Client: The site I'm interested in has a tyrosine on a strand, with acidic residues all around it. The target is a bacterial DUF4314 domain-containing protein: MSNKTSKFRPGDIVRVLNGVRDPDFQANIGGWSGKVEEVDLIEDGSWLYTIVWDQDTLSVAGDDYESECERNNLDFERIYLEEKDLELIIISGSDNNDSFLA

My starting nanobody is: QVQLAESGGGLVQPGGSLRLSCSASGGTLYIKTMGWYRQAPGKQRELVASISMFESGATNYADSVKGRFTISRDNVEKRVYLEMNNLKPEDTAVYYCNAVKRGSDYWGQGTQVTVSS

Predicted complex (target, then binder):
């Protein structure tokens, strides 16, 4: 059993660091945000996160990102990203996916 | 897009053995699981065995093959193998390699296994 503890947990809200690209087709995803759905340890000892994009991100990604995911037979609402590509968003009891917020 | 290539099928007598191989190519980063399904004529495709490509390497087997079939992996080459021993006529089917990545399933073309005297 690994003694390593993941930096993020299911339910955490995270943001993709600047300069990061979708690992499957290289779309710019820096600044995108979502909720951690699943945490996995991959063979090299790195943590891999399944992230469900929030609604603001899906709006920004638009039809082009969705079409590219379709072309590659990938779910456009989810992505796998390693721990090094992510930062935690601290939430003070509010969901920043609220459509009223700008 | 992930592409899968199977090999190793064939005709074998009851009690015999075969080893299936499957290699993944084309966007293999973060494949979560690989495995084997089979489909006999007139039947639905069913899981035979799967293995995690992540750290755990956890395996899962259909009850009908436990103790006779062994799945293994080469995570560097993104290959999986199915060692099939003590084969029975009811194991006759097309065997399909499967991979799961980012919410999607990928399938090979299938390889025929026929167990007959």
């Amino acid at each position: 059993m690994s003694n390593k503890t993941s930096k993020f947990r299911p339910g955490d809200i995270v943001r993709v660091l600047n300069g990061v690209r979708d690992p499957d087709f290289q779309a710019n995803i820096g600044g995108w945000s979502g909720k951690v759905e699943e945490v996995d340890l991959i063979e090299d000892g790195s943590w891999l996160y399944t992230i469900v994009w929030d609604q603001d991100t899906l709006s920004v990604a638009g039809d082009d990102y969705e079409s590219e995911c379709e072309r590659n037979n990938l779910d456009f609402e989810r992505i796998y990203l390693e721990e090094k590509d992510l930062e935690l968003i601290i939430i003070s009891g509010s969901d920043n996916n609220d459509s009223f917020l700008a | 897009q992930v592409q899968l290539a199977e090999s190793g099928g064939g005709l074998v007598q009851p009690g015999g053995s075969l080893r299936l191989s499957c290699s993944a190519s084309g966007g293999t980063l973060y494949i979560k699981t690989m495995g084997w399904y089979r489909q006999a004529p007139g039947k639905q495709r069913e899981l035979v065995a799967s293995i995690s490509m992540f750290e755990s390497g956890a395996t899962n087997y259909a009850d009908s093959v436990k103790g006779r079939f062994t799945i293994s992996r080469d995570n560097v080459e993104k290959r999986v193998y199915l060692e099939m021993n003590n084969l029975k006529p009811e194991d006759t089917a097309v065997y399909y390699c499967n991979a799961v990545k980012r919410g999607s399933d990928y399938w090979g073309q299938g390889t025929q296994v026929t167990v007959s005297s």

Consultant: The structures and binding effects here are all predictions, so experiments might show otherwise. Numbering runs sequentially along each chain, without an antibody scheme, making your target's tyrosine Tyr80.

Client: Is the L29P plus R102Y variant a stronger binder?

Consultant: No, it's predicted to be weaker. In CDR3, the binder's Arg102 forms salt bridges with the target's Asp22 and Asp24 and a hydrogen bond to Tyr65. Tyrosine keeps the packing around Tyr80 but reduces those links to a hydrogen bond with Asp24. Position 29, in CDR1, only grazes the target either way. The substitutions aren't separated here, and the start remains the current lead.

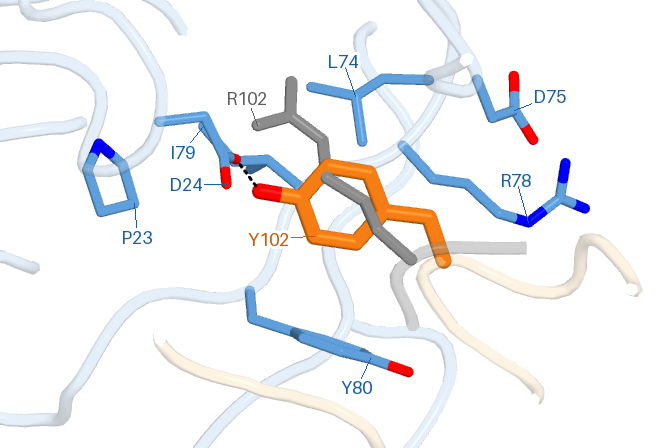
R102Y near the target's Asp24 and Tyr80, with the old side chain gray, the new one orange and target residues blue. Only one of the repeated predictions is pictured each time, with dashes for its possible hydrogen bonds; a bond that most other predictions lack is treated as absent in the text.

Client: Is D105E with Y106F favourable or unfavourable for binding?

Consultant: Favourable in the model, so this becomes the current lead. In CDR3, Phe106 gives up tyrosine's hydrogen bond to the target's Asn73 backbone but rests against both Asn73 and Leu74. Glu105, like the aspartate, only brushes Asn73, while the binder's Gln1 gains contact with the target's Asn72. Added packing may help, though neither substitution can take sole credit.

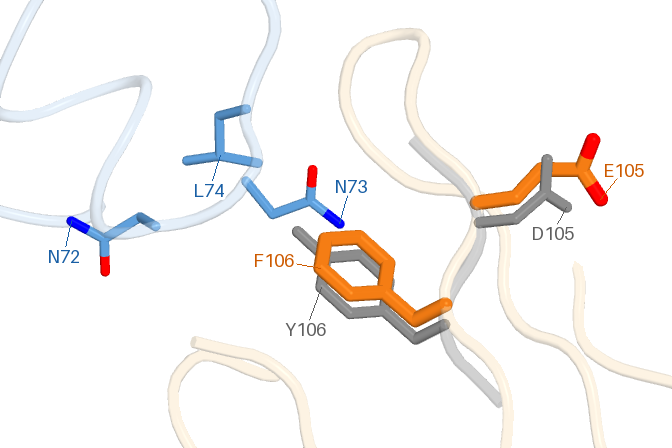
D105E and Y106F beside the target's Asn72, Asn73 and Leu74.

Client: Is binding impaired by F106S?

Consultant: Not at all; predicted binding is enhanced. Serine trades the ring's packing for a hydrogen bond to the target's Asn73. The binder's Glu105 backbone now bonds to Asn73 too, and its Arg102 backbone pairs with that of the target's Asp75. A small polar residue may let CDR3 settle closer. The current lead now carries Glu105 and Ser106.

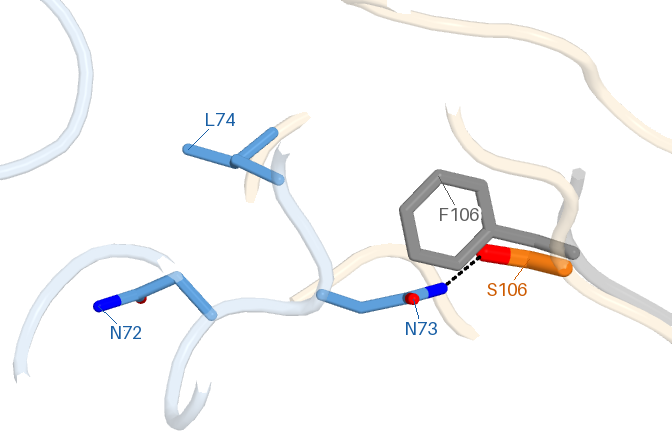
F106S beside the target's Asn73 and Leu74.

Client: For R102M with S104T, which way does binding move?

Consultant: Downward: predicted binding deteriorates sharply. Methionine still lies against the target's Ile79 and Tyr80, but loses the salt bridges and the Tyr65 bond. In CDR3, Thr104 also drops serine's hydrogen bonds to the target's backbone at Asn73 and Asp75. Packing alone apparently can't replace these polar links.

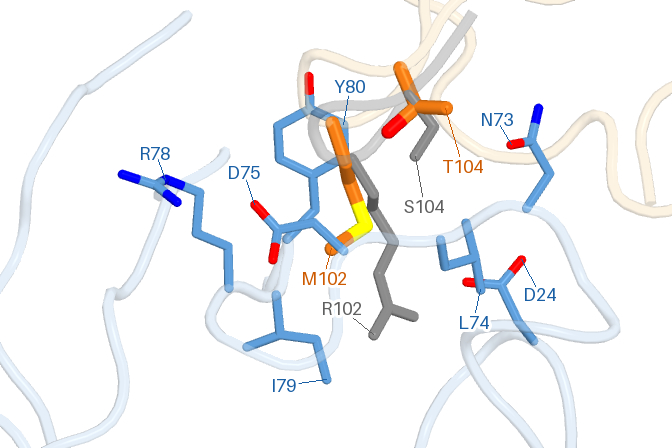
R102M and S104T near the target's Asp24, Asn73 and Tyr80.

Client: Would R102Y alone strengthen the binder's grip?

Consultant: No, it greatly weakens the modelled grip. The ring lies along the target's Leu74, Arg78, Ile79 and Tyr80 and hydrogen-bonds to Asp24, but the salt bridges and Tyr65 bond vanish. With this substitution isolated, the likely lesson is that Asp22 and Asp24 want a positive partner.

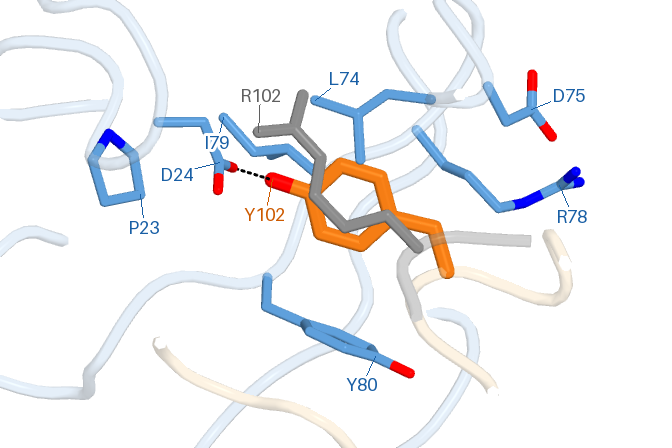
R102Y among the target's Asp24, Leu74 and Tyr80.

Client: Is the Y30F plus K32Y variant a stronger binder?

Consultant: No, it's predicted to be far weaker. In the current lead's CDR1, Tyr30 hydrogen-bonds to the target's Glu82, and Lys32 forms a salt bridge with Glu38. The substitutions remove both the hydroxyl and the charge involved, but this design can't be placed reliably, so its contacts are unknown.

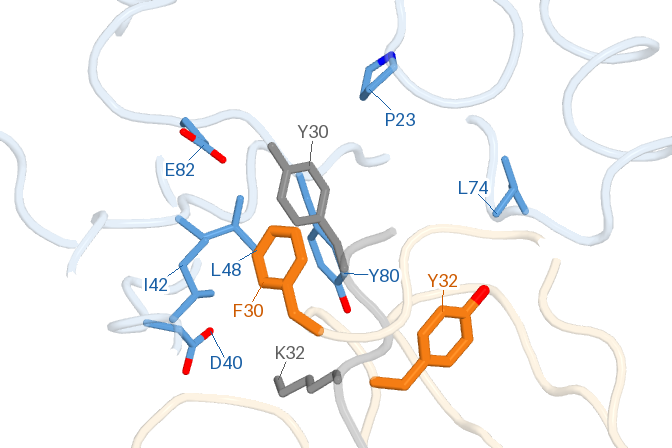
Y30F and K32Y laid onto the current lead's pose, near the target's Asp40, Tyr80 and Glu82.

Client: Is F54S with R102S favourable or unfavourable?

Consultant: Strongly unfavourable, by prediction. The binder's Phe54, in CDR2, normally covers the target's Asp40, Ile42 and Leu48. Serines would plausibly give up both that cover and Arg102's salt bridges, but no trustworthy pose emerges to confirm it.

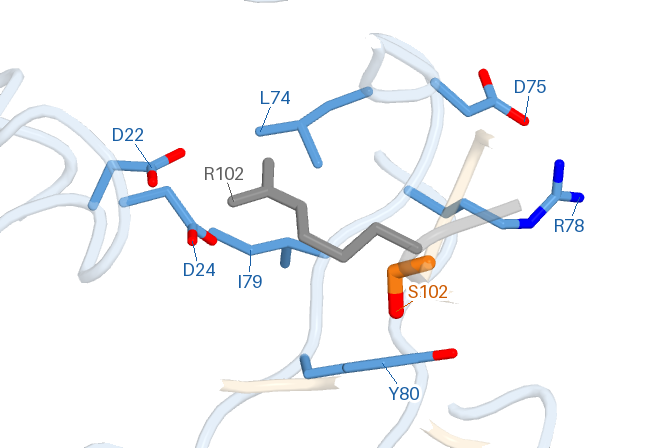
R102S overlaid on the current lead's pose, near the target's Asp22, Asp24 and Tyr80.

Client: Is binding impaired by F54Y with G103D?

Consultant: Yes, heavily impaired in the model. Tyr54 keeps phenylalanine's packing partners. In CDR3, Gly103 hardly meets the target, whereas aspartate pairs with the target's Arg78 but sits close to its Glu37 and Asp75. Charge repulsion or lost glycine flexibility could be responsible, though Tyr54 can't be cleared.

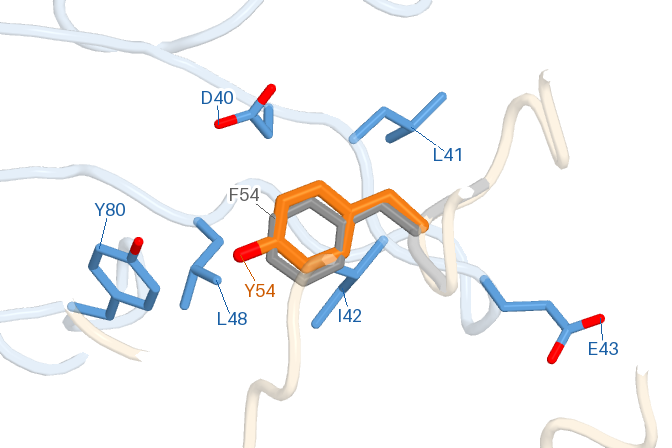
F54Y against the target's Asp40, Ile42 and Leu48.

Client: Which direction does binding take with R102L and S104D?

Consultant: Steeply downward, as computed. Leucine, like methionine, touches the target's Arg78, Ile79 and Tyr80 without engaging Asp22 or Asp24. The binder's Asp104 keeps a bond to the target's Asp75 backbone, but both it and Ser106 lose their bonds to Asn73. Either substitution could contribute.

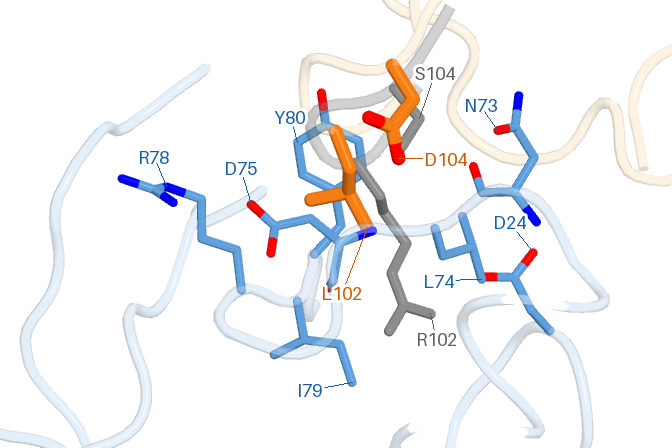
R102L and S104D near the target's Asp24, Asn73 and Asp75.

Client: Would Y30F alone strengthen the grip?

Consultant: No, predicted binding stays roughly where it is, and the current lead keeps Tyr30. Phenylalanine loses the hydrogen bond to the target's Glu82 and the contact with Pro23, yet still sits against Leu48, Tyr80 and Glu82. The hydroxyl looks dispensable, which points to K32Y, alone or in combination, as the trouble in the earlier pair.

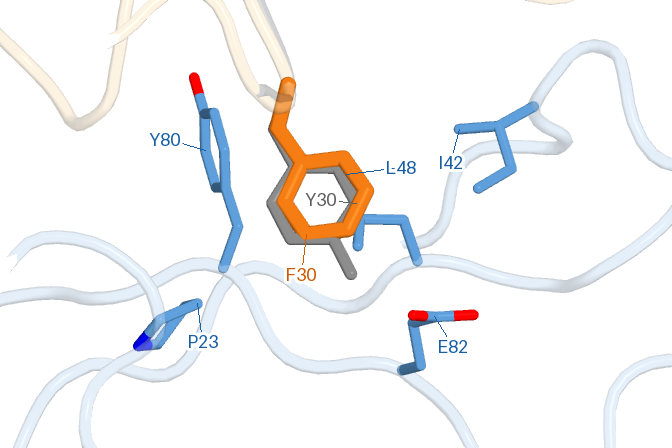
Y30F against the target's Leu48, Tyr80 and Glu82.

Client: Is the Y30K variant a stronger binder?

Consultant: No, it's expected to be much weaker. Lysine reaches the target's Leu48 and Tyr80 but loses Pro23 and Glu82, forming no salt bridge despite its charge. A flexible chain seems a poor replacement for a broad ring here.

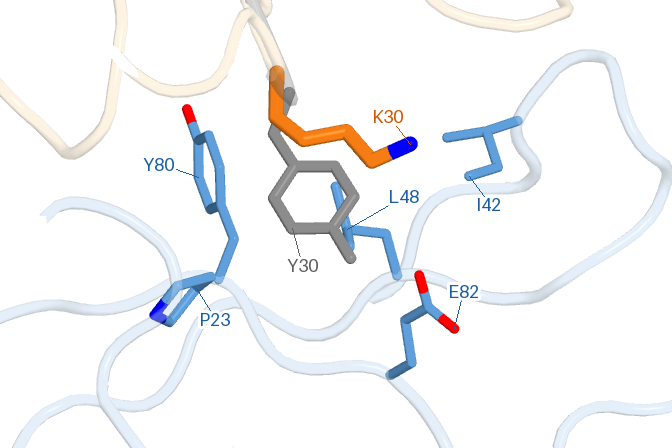
Y30K near the target's Pro23, Leu48 and Tyr80.

Client: Is Y30D favourable or unfavourable?

Consultant: Very unfavourable in the prediction. Aspartate likewise keeps only the target's Leu48 and Tyr80 as partners. Since both charges fare poorly while phenylalanine is tolerated, losing the ring is the simplest explanation.

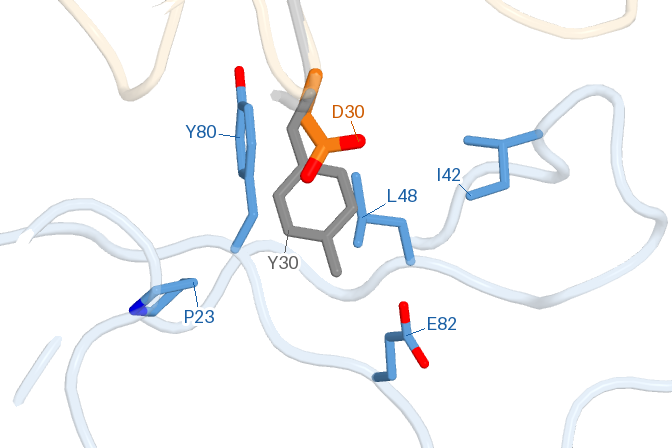
Y30D near the target's Leu48, Tyr80 and Glu82.

Client: Is binding impaired by G103R?

Consultant: Yes, modelled binding is impaired. Where glycine makes little contact, arginine gains salt bridges to the target's Glu37 and Glu38. However, it presses against the target's positive Arg78, and the binder's Arg102 loses its backbone-to-backbone bond with Asp75. Repulsion and a shifted loop may outweigh the new bridges.

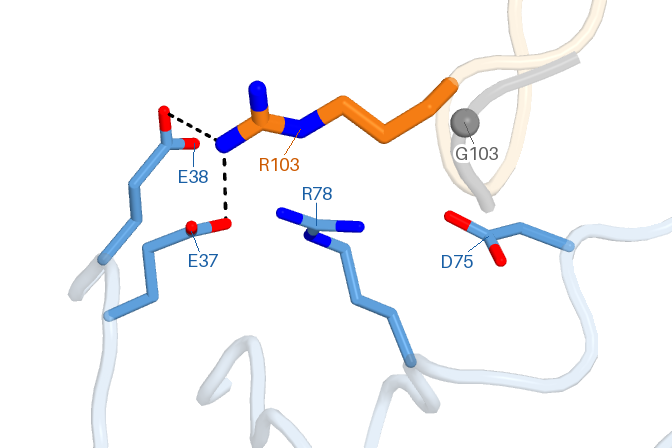
G103R among the target's Glu37, Glu38, Asp75 and Arg78.

Client: For Y30E, what's the direction of any change?

Consultant: Downward: computed binding deteriorates greatly. Glutamate merely skims the target's Leu48 and Tyr80 and loses Pro23 and Glu82. The binder's Thr28 picks up a hydrogen bond to the target's Asp24, apparently too little to make up for the ring.

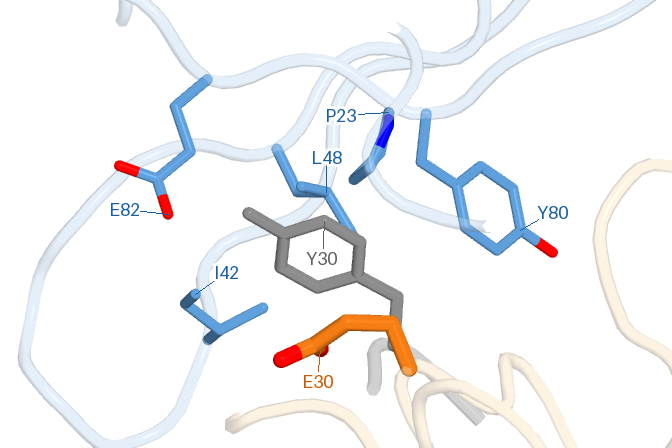
Y30E near the target's Pro23, Leu48 and Tyr80.

Client: Would S104A strengthen the grip?

Consultant: No, the predicted grip is about the same, so the current lead stands. Alanine stays against the target's Asn73 while losing serine's hydrogen bonds to the Asn73 and Asp75 backbone. Those bonds seem to matter little, suggesting that losing Arg102 drives the declines in the designs with S104T and S104D, though neither is tested alone.

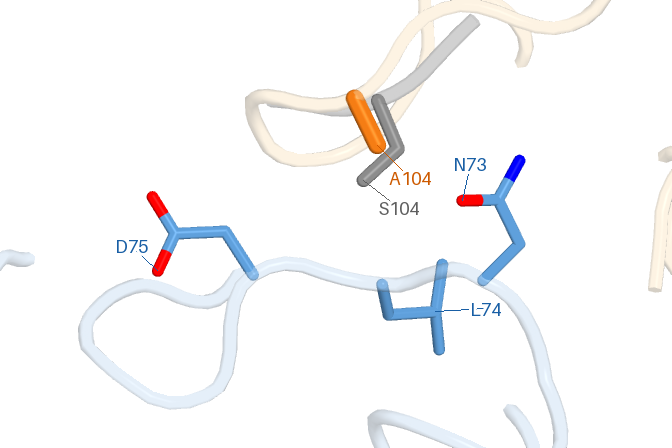
S104A beside the target's Asn73, Leu74 and Asp75.

Client: Is the K101W plus S106H variant a stronger binder?

Consultant: No, it's far weaker in the model. In CDR3, tryptophan touches the target's Asp24 and Leu74 but can't keep Lys101's salt bridge to Asp24. His106 leans on the target's Asn73 without serine's hydrogen bond. Both swap a polar link for bulk, and their effects can't be separated.

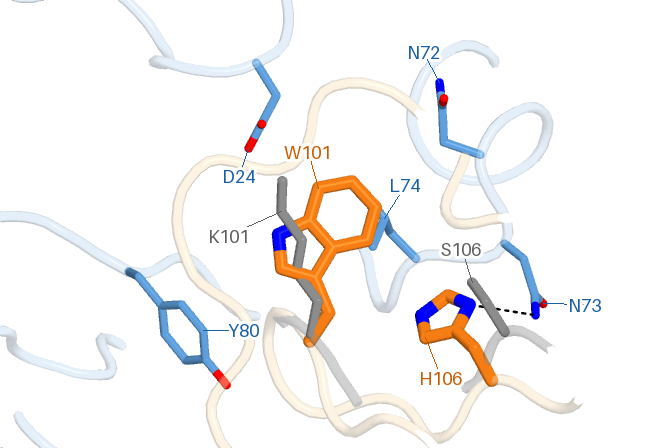
K101W and S106H near the target's Asp24, Asn73 and Leu74.

Client: Which design comes out best overall?

Consultant: The predictions favour the one carrying D105E and Y106S relative to the start, reached by way of Phe106: QVQLAESGGGLVQPGGSLRLSCSASGGTLYIKTMGWYRQAPGKQRELVASISMFESGATNYADSVKGRFTISRDNVEKRVYLEMNNLKPEDTAVYYCNAVKRGSESWGQGTQVTVSS

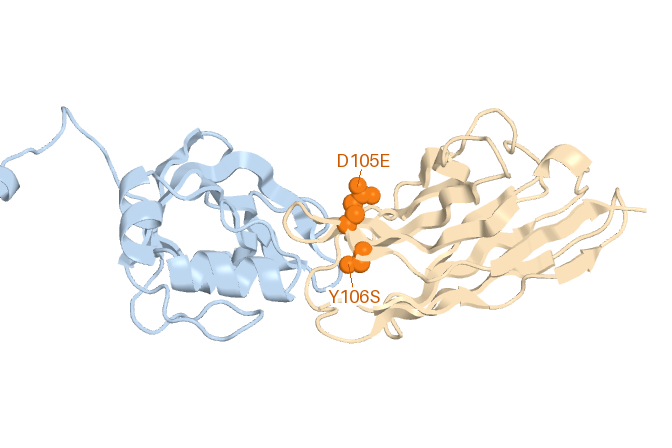
The whole final complex, with the target pale blue, the binder pale orange and side chains that differ from the start as orange spheres.

Client: So what does this target want from a binder?

Consultant: The predictions favour well-placed positive charges and aromatic packing. The clearest cases are arginine at binder position 102, facing the target's Asp22 and Asp24, and tyrosine or phenylalanine at 30, over its Leu48 and Tyr80. They also favour keeping the binder's Lys32, Phe54 and Lys101, though that evidence comes from paired substitutions. The binder's Glu55, Arg73 and Asn75 meet the target around Glu43 but remain untested.

Beside the target's Asn73, the predictions prefer a small polar serine at binder position 106 and accept serine or alanine at 104. They argue against charged residues at 30, neutral replacements for Arg102, and swapping Gly103 for a charged side chain, even one that adds salt bridges.